# Substitutions in a nanobody directed at a KTSC domain

A helical glutamate, its acidic side chain flanked by hydrophobic neighbours, was the most distinctive residue of the site studied here. The target was a KTSC domain-containing protein from Solirubrobacter, and the binder was a nanobody (VHH). Every structure and outcome below was computed, and no binding was measured.

Target sequence: MKRVEWQPCSSAAIDRYRYRAGALEIVFADSDEYYTFPCSEMLYEEFLVAPSKGRFVNGVLKPHAETLGWTPTPKPL

Starting nanobody: EVQLQASGGGLVQPGGSLRLSCAASGIILSSYMVSWYRQAPGKQREVVATILLRGFTLYQDSVEGRFTISRDMAKNTVYLQMNSLKPEDTAVYFCNANDLSPSWTQYWGQGTQVTVSS

Backbone model:
């Protein structure tokens, strides 16, 4: 059984991310917290290929969460 | 030079259908986030549908189930199929291509008028 691991990110805005169970968890730079975004596997593939993952979070993931009535809230690591 | 050409607008009765086309030159649309926007007189421009690099689609609540964004990679063209049209869909429609890069480079097409009138 393989655990889902945090993936490092080369973005200035994002330290690392982790995908599991229809959600994408993101630790922003200089943060002790993570945020959870609703994210299907298909949308996760879009995140993975995005030229700027930080721009993708603000321009795609946040608006998508809002259309679903989801307010991403921080949780401690 | 990058050009986006939106077409396919027209006058249609409520309940009718139209298909808008956004044909591109100078860029490959499948490498861009492509969106259809609309602007009615006296109102702010708003996004109605978006297709992402791998084909994920997003819709404004008021058009979901009635409008479908799609693309034809061979023709380098993005479409908006608009069904069950309502008078409130009356607007000038624009296509937009966004490279999703740190620079957030965008290209806009000329508008095409859609008028839904009984």
């Amino acid at each position: 059984m393989k655990r889902v691991e945090w993936q490092p990110c080369s973005s200035a805005a994002i330290d690392r991310y982790r995908y599991r169970a229809g959600a994408l968890e993101i630790v922003f730079a200089d943060s002790d917290e993570y945020y959870t975004f609703p994210c299907s596997e298909m949308l996760y593939e879009e995140f993975l290929v995005a030229p700027s993952k930080g721009r993708f979070v603000n321009g795609v993931l946040k608006p998508h969460a809002e259309t679903l009535g989801w307010t991403p809230t921080p949780k401690p690591l | 030079e990058v050009q986006l050409q939106a077409s396919g607008g027209g006058l249609v009765q409520p309940g009718g259908s139209l298909r808008l086309s956004c044909a591109a030159s100078g860029i490959i649309l499948s490498s861009y986030m492509v969106s259809w926007y609309r602007q009615a007189p006296g109102k702010q421009r708003e996004v109605v549908a978006t297709i992402l690099l791998r084909g994920f689609t997003l819709y404004q609540d008021s058009v979901e189930g009635r409008f479908t964004i799609s693309r034809d990679m061979a023709k380098n063209t993005v479409y908006l199929q608009m069904n069950s049209l309502k008078p409130e869909d009356t607007a000038v429609y624009f296509c937009n291509a966004n490279d999703l890069s740190p620079s957030w480079t965008q290209y806009w097409g000329q508008g095409t008028q859609v008028t839904v009138s009984s």

Residues are numbered sequentially along each chain, without an antibody numbering scheme.

In the starting model, the target's Glu46 formed hydrogen bonds with the backbone of the binder's CDR2, from Leu53 to Phe56. CDR2 side chains covered the surrounding helical surface. In CDR3, Leu100, Pro102 and Trp104 met the target's Pro51–Ser52 loop and the helix beyond it. Each design carried one substitution and was compared with the running best, initially the starting nanobody.

## L52I

The L52I design underperformed the starting nanobody in silico. The binder's Leu52, in CDR2, had packed against the target's Glu46, Phe56 and Val60, and isoleucine no longer reached Val60. The binder's Met33 and Leu58 found new contacts with the target's Val60 and Leu43, respectively. However, the backbones of binder Leu53 and Gly55 lost their hydrogen bonds to Glu46, and binder Arg54 left the target's Val49. Isoleucine is as large as leucine but branches nearer the backbone, which may have unsettled the loop.

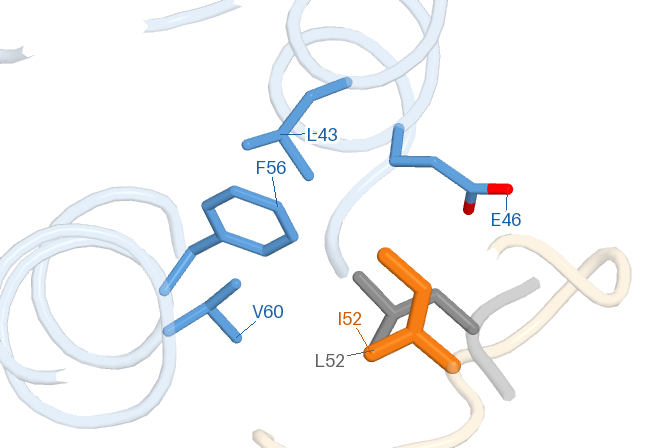
L52I beside the target's Leu43, Glu46, Phe56 and Val60, with the old side chain in gray, the new one in orange and target residues in blue. Throughout, dashed lines are the polar contacts of just the one model drawn; the text goes by what most predictions agree on, which may be fewer bonds.

## Y59K

The Y59K design came out ahead in the prediction and became the running best. At this position, towards the end of CDR2, neither tyrosine nor lysine made steady contact with the target. The exchange replaced an aromatic ring with a flexible, positively charged chain, but the contacts did not explain the gain.

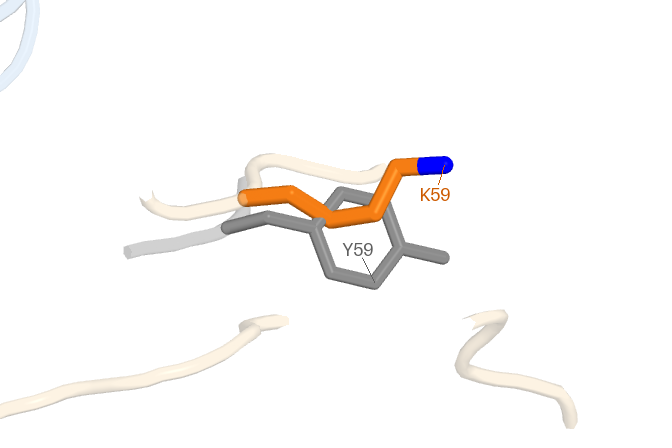
Y59K, with no target residue close enough to be drawn.

## L52I again

The L52I design, now carrying Lys59, was inferior by the score. Isoleucine again held the target's Glu46 and Phe56 but missed Val60. The binder's Arg54 gained packing and a salt bridge with the target's Glu45, while in CDR3 Leu100 lost the target's Pro51 and Trp104 lost its Gly59. The wider changes differed from those seen before, but in both backgrounds isoleucine seemed to disturb contacts beyond its own. Leu52 stayed.

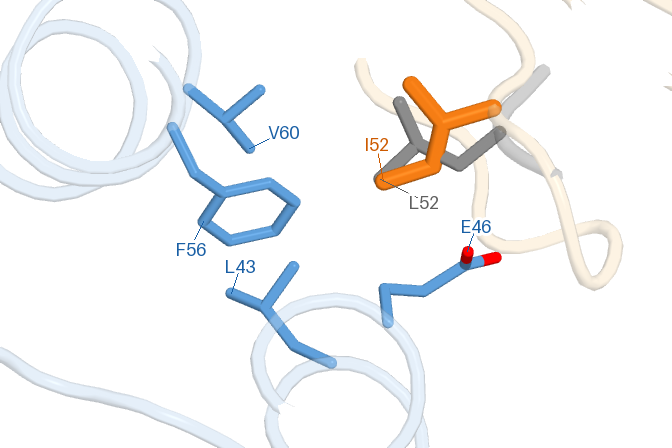
L52I with the target's Leu43, Glu46, Phe56 and Val60.

## R54L

The R54L design gave a predicted gain and took over as the running best, with Lys59 retained. In CDR2, Arg54 had packed against the target's Glu46 and Val49, its backbone hydrogen-bonded to Glu46. Leucine preserved all of this and also lay against the target's Glu45. Arginine might seem the natural partner for glutamates, but it formed no steady salt bridge in the design it was compared in. A compact hydrophobic group probably suited the surface formed by the valine and the glutamates' aliphatic stems.

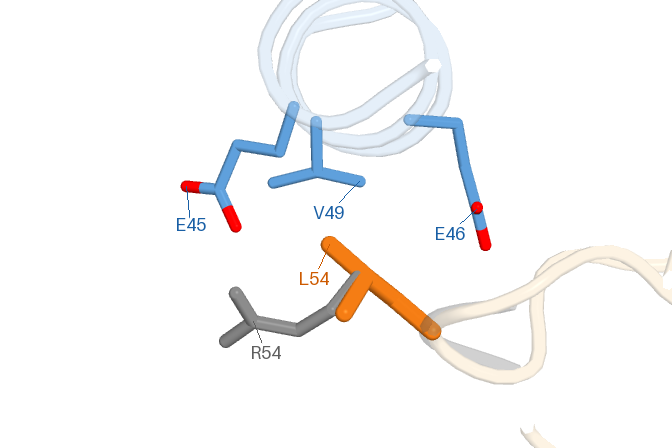
R54L with the target's Glu45, Glu46 and Val49.

## L100P

The L100P design fell far behind the running best in the prediction. In CDR3, Leu100 had rested on the target's Pro51 and formed a backbone-to-backbone hydrogen bond with its Ser52. With proline, the nanobody could not be placed reliably on the target. Proline lacks an amide hydrogen and restricts the main chain, and either property could have broken this pairing.

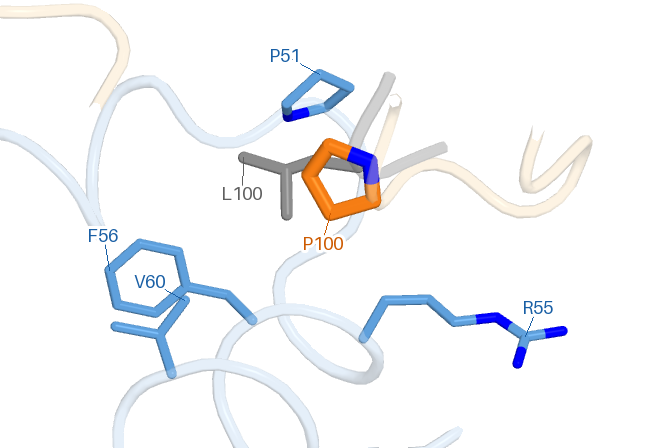
L100P with the target's Pro51, Arg55, Phe56 and Val60.

## N98L

The N98L design produced a large predicted loss. The binder's Asn98, near the start of CDR3, had no steady contact with the target, yet the leucine variant had no dependable binding pose. Asparagine often supports loops through internal hydrogen bonds that leucine cannot make, although the interface contacts could not confirm such a role.

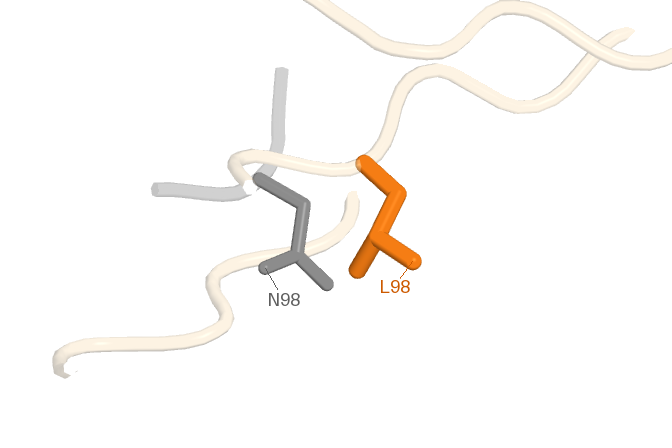
N98L, with no target residue near enough to appear.

## L53A

The L53A design was inferior to the running best by the score. Alanine kept the backbone hydrogen bond that this CDR2 position made to the target's Glu46, but the binder's Leu100 lost its packing on the target's Pro51. The larger leucine may have helped to seat the neighbouring CDR3.

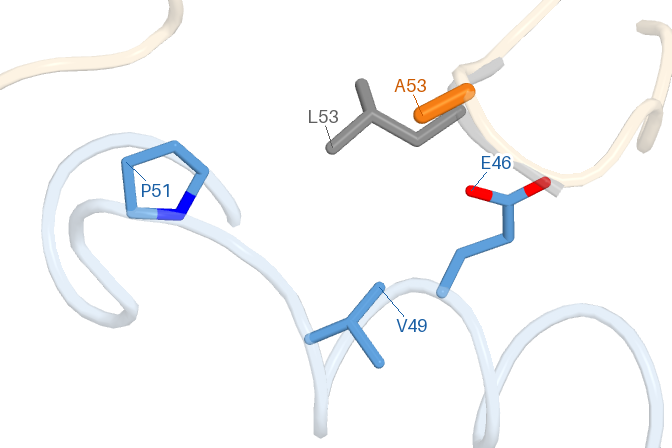
L53A with the target's Glu46, Val49 and Pro51.

## L53Q

The L53Q design underperformed in silico. Glutamine also preserved the backbone bond to the target's Glu46, and no other contact changed, so the contacts offered no direct explanation. Since both a small residue and a longer polar one fell short, the position probably favoured hydrophobic bulk. Leu53 was kept.

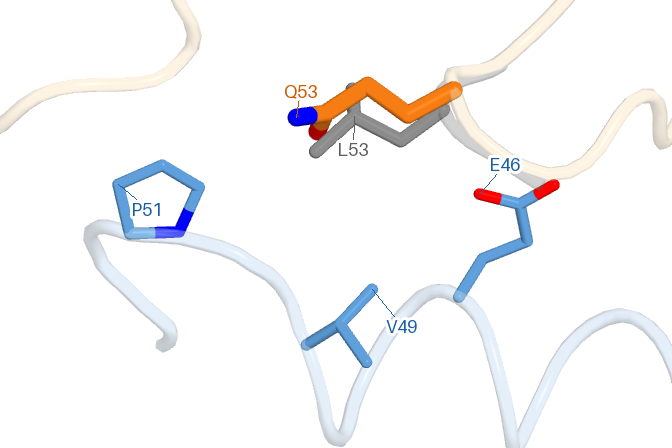
L53Q with the target's Glu46, Val49 and Pro51.

## F56Y

The F56Y design was about level with the running best in the prediction. The binder's Phe56, in CDR2, had covered the target's Met42, Leu43 and Glu46, with a backbone hydrogen bond to Glu46. Tyrosine did the same and added a hydrogen bond to the target's Ser40, while the binder's Met33 came to rest on the target's Val60. The shared ring presumably did most of the work, and the new bond may only have repaid the cost of drawing a hydroxyl away from water. Phenylalanine was retained.

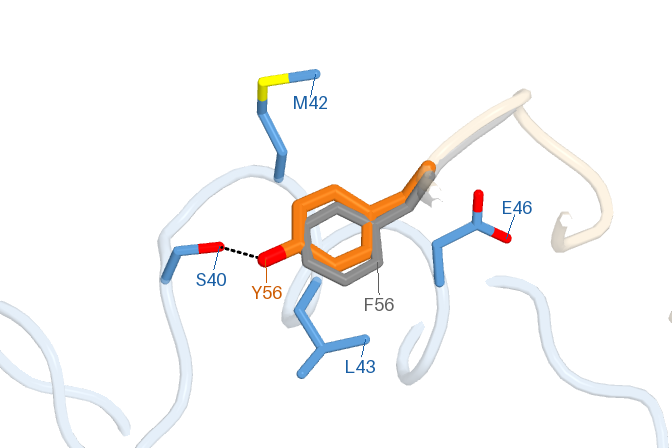
F56Y with the target's Ser40, Met42, Leu43 and Glu46.

## D99S

The D99S design was far inferior by the score. Aspartate and serine at this CDR3 position each only grazed the target's Pro51, but the binder's adjacent Leu100 lost its packing on that proline. The aspartate may have held the loop in a shape that presented Leu100. That contact alone hardly explained so large a loss, since it had also disappeared in designs that fell less far.

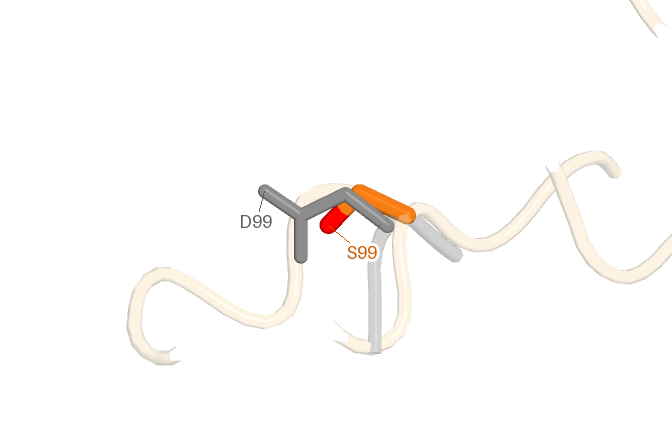
D99S, with no target residue within drawing range.

## P102L

The P102L design underperformed heavily in silico. The binder's Pro102, in CDR3, had packed against the target's Ser52, and its backbone had hydrogen-bonded to the target's Arg55. The leucine variant settled into no convincing pose. Proline's ring limits backbone rotation and may have fixed a bend that the loop needed.

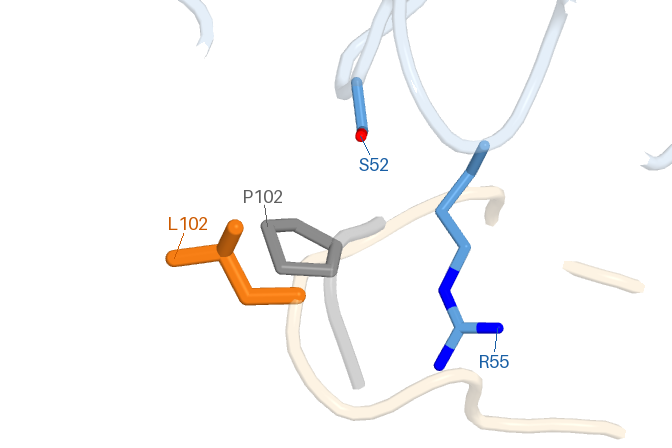
P102L laid onto the earlier design's pose, with the target's Ser52 and Arg55.

## L52V

The L52V design came out far behind in the prediction. Valine retained leucine's contacts with the target's Glu46 and Val60 but lost the one with the target's Phe56. It branches near the backbone like isoleucine and is also shorter, which plausibly left this hydrophobic patch underfilled.

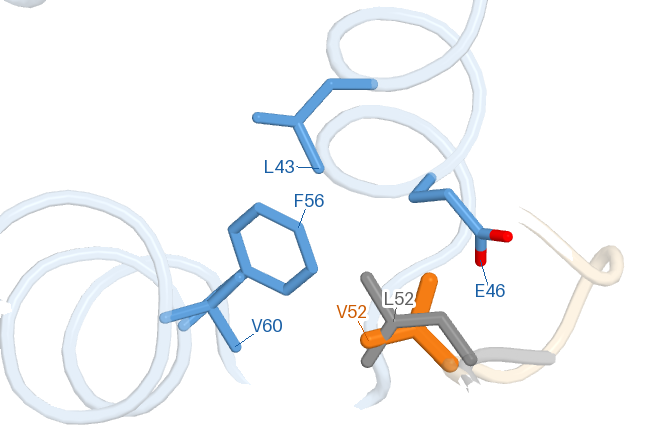
L52V with the target's Leu43, Glu46, Phe56 and Val60.

## L52D

The L52D design gave a large predicted loss. Whereas leucine had packed among the target's Glu46, Phe56 and Val60, aspartate yielded no trustworthy pose. In the same place it would have buried a negative charge against hydrophobic residues and next to another carboxylate. Taken together, the variants suggested that position 52 needed both leucine's hydrophobicity and its shape.

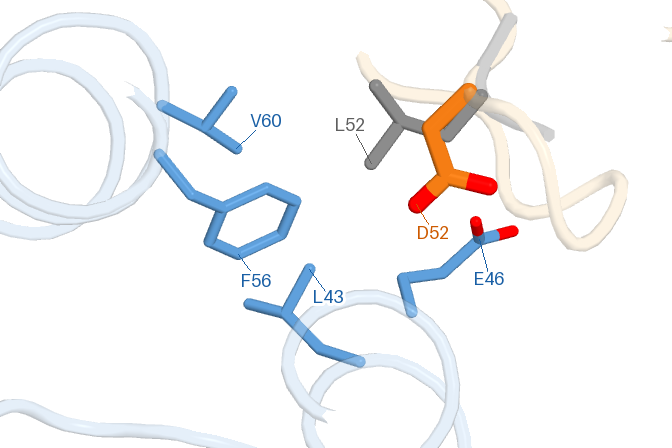
L52D laid onto the earlier design's pose, with the target's Leu43, Glu46, Phe56 and Val60.

## S101G

The S101G design outperformed the running best in silico and replaced it, carrying Lys59 and Leu54 forward. Serine and glycine at this CDR3 position both merely brushed the target's Pro51, Ser52 and Arg55. The binder's Leu52 lost its packing on the target's Val60, as did Pro102 on the target's Ser52, so added contact did not account for the gain. Glycine permits backbone angles that other residues disfavour and may have eased the turn between Leu100 and Pro102.

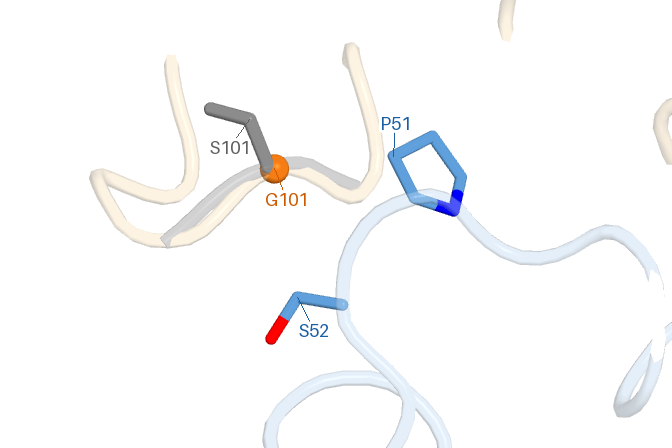
S101G with the target's Pro51 and Ser52.

## P102W

The P102W design was far inferior to the new running best by the score. The binder's Pro102 now touched the target's Ser52 and Arg55 only lightly. Tryptophan made a backbone hydrogen bond to Arg55 but found no steady packing for its large ring. As with leucine, the result suggested that proline mattered more for loop shape than for contact.

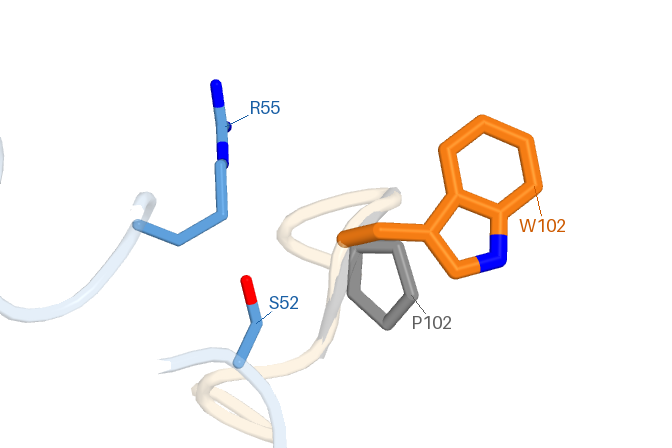
P102W with the target's Ser52 and Arg55.

## W104G

The W104G design came out behind in the prediction. In CDR3, Trp104 had lain against the target's Arg55 and Gly59, whereas glycine scarcely reached Arg55. The binder's Leu52 regained the target's Val60, and its Gly101 made a backbone hydrogen bond to Arg55. However, binder Leu53 lost the packing it had by then on the target's Val49, and Leu100 left the target's Pro51. A target glycine leaves an open patch on a helix, which the broad indole probably covered well. Trp104 was kept.

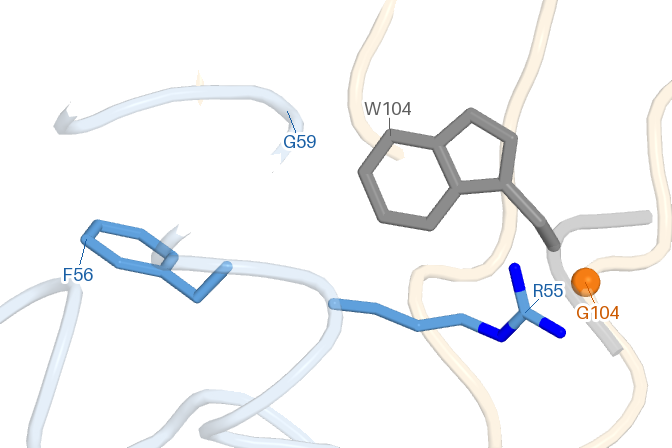
W104G with the target's Arg55, Phe56 and Gly59.

## The resulting design

The best design overall combined R54L, Y59K and S101G. It was far superior to the starting nanobody by the score, although its interface was predicted with only moderate confidence.

Final nanobody: EVQLQASGGGLVQPGGSLRLSCAASGIILSSYMVSWYRQAPGKQREVVATILLLGFTLKQDSVEGRFTISRDMAKNTVYLQMNSLKPEDTAVYFCNANDLGPSWTQYWGQGTQVTVSS

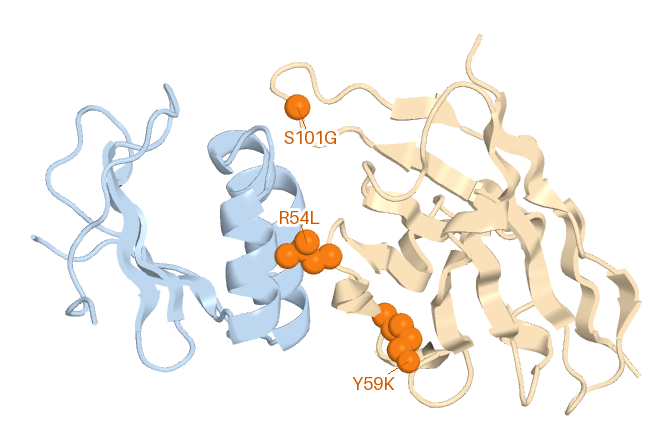
The final complex, with the target in pale blue, the binder in pale orange and the side chains that differ from the start as orange spheres.

## What the predictions favoured

The predictions favoured a CDR2 whose backbone, from position 53 to 56, hydrogen-bonded to the target's Glu46, with hydrophobic side chains around it. Leucine was preferred at binder position 52 against the target's Phe56, at 53 against Val49, and at 54 across Glu45, Glu46 and Val49. Either phenylalanine or tyrosine served at binder position 56, over the target's Met42 and Leu43. The binder's Leu58 packed against the target's His64 but was never varied.

In CDR3, the models favoured Leu100 on the target's Pro51, its backbone paired with Ser52, and Trp104 over the target's Arg55 and Gly59. The binder's Asn98, Asp99, Gly101 and Pro102 were preferred despite little direct contact, probably because they shaped the loop. Lys59 was also favoured, for reasons the contacts did not reveal.

A β-branched or acidic residue at binder position 52 was expected to hurt, as were a small or polar one at 53, proline at 100, loss of the ring at 104, and the tested replacements of Asn98, Asp99 and Pro102. An extra hydrogen bond or salt bridge was not in itself enough to produce a predicted gain.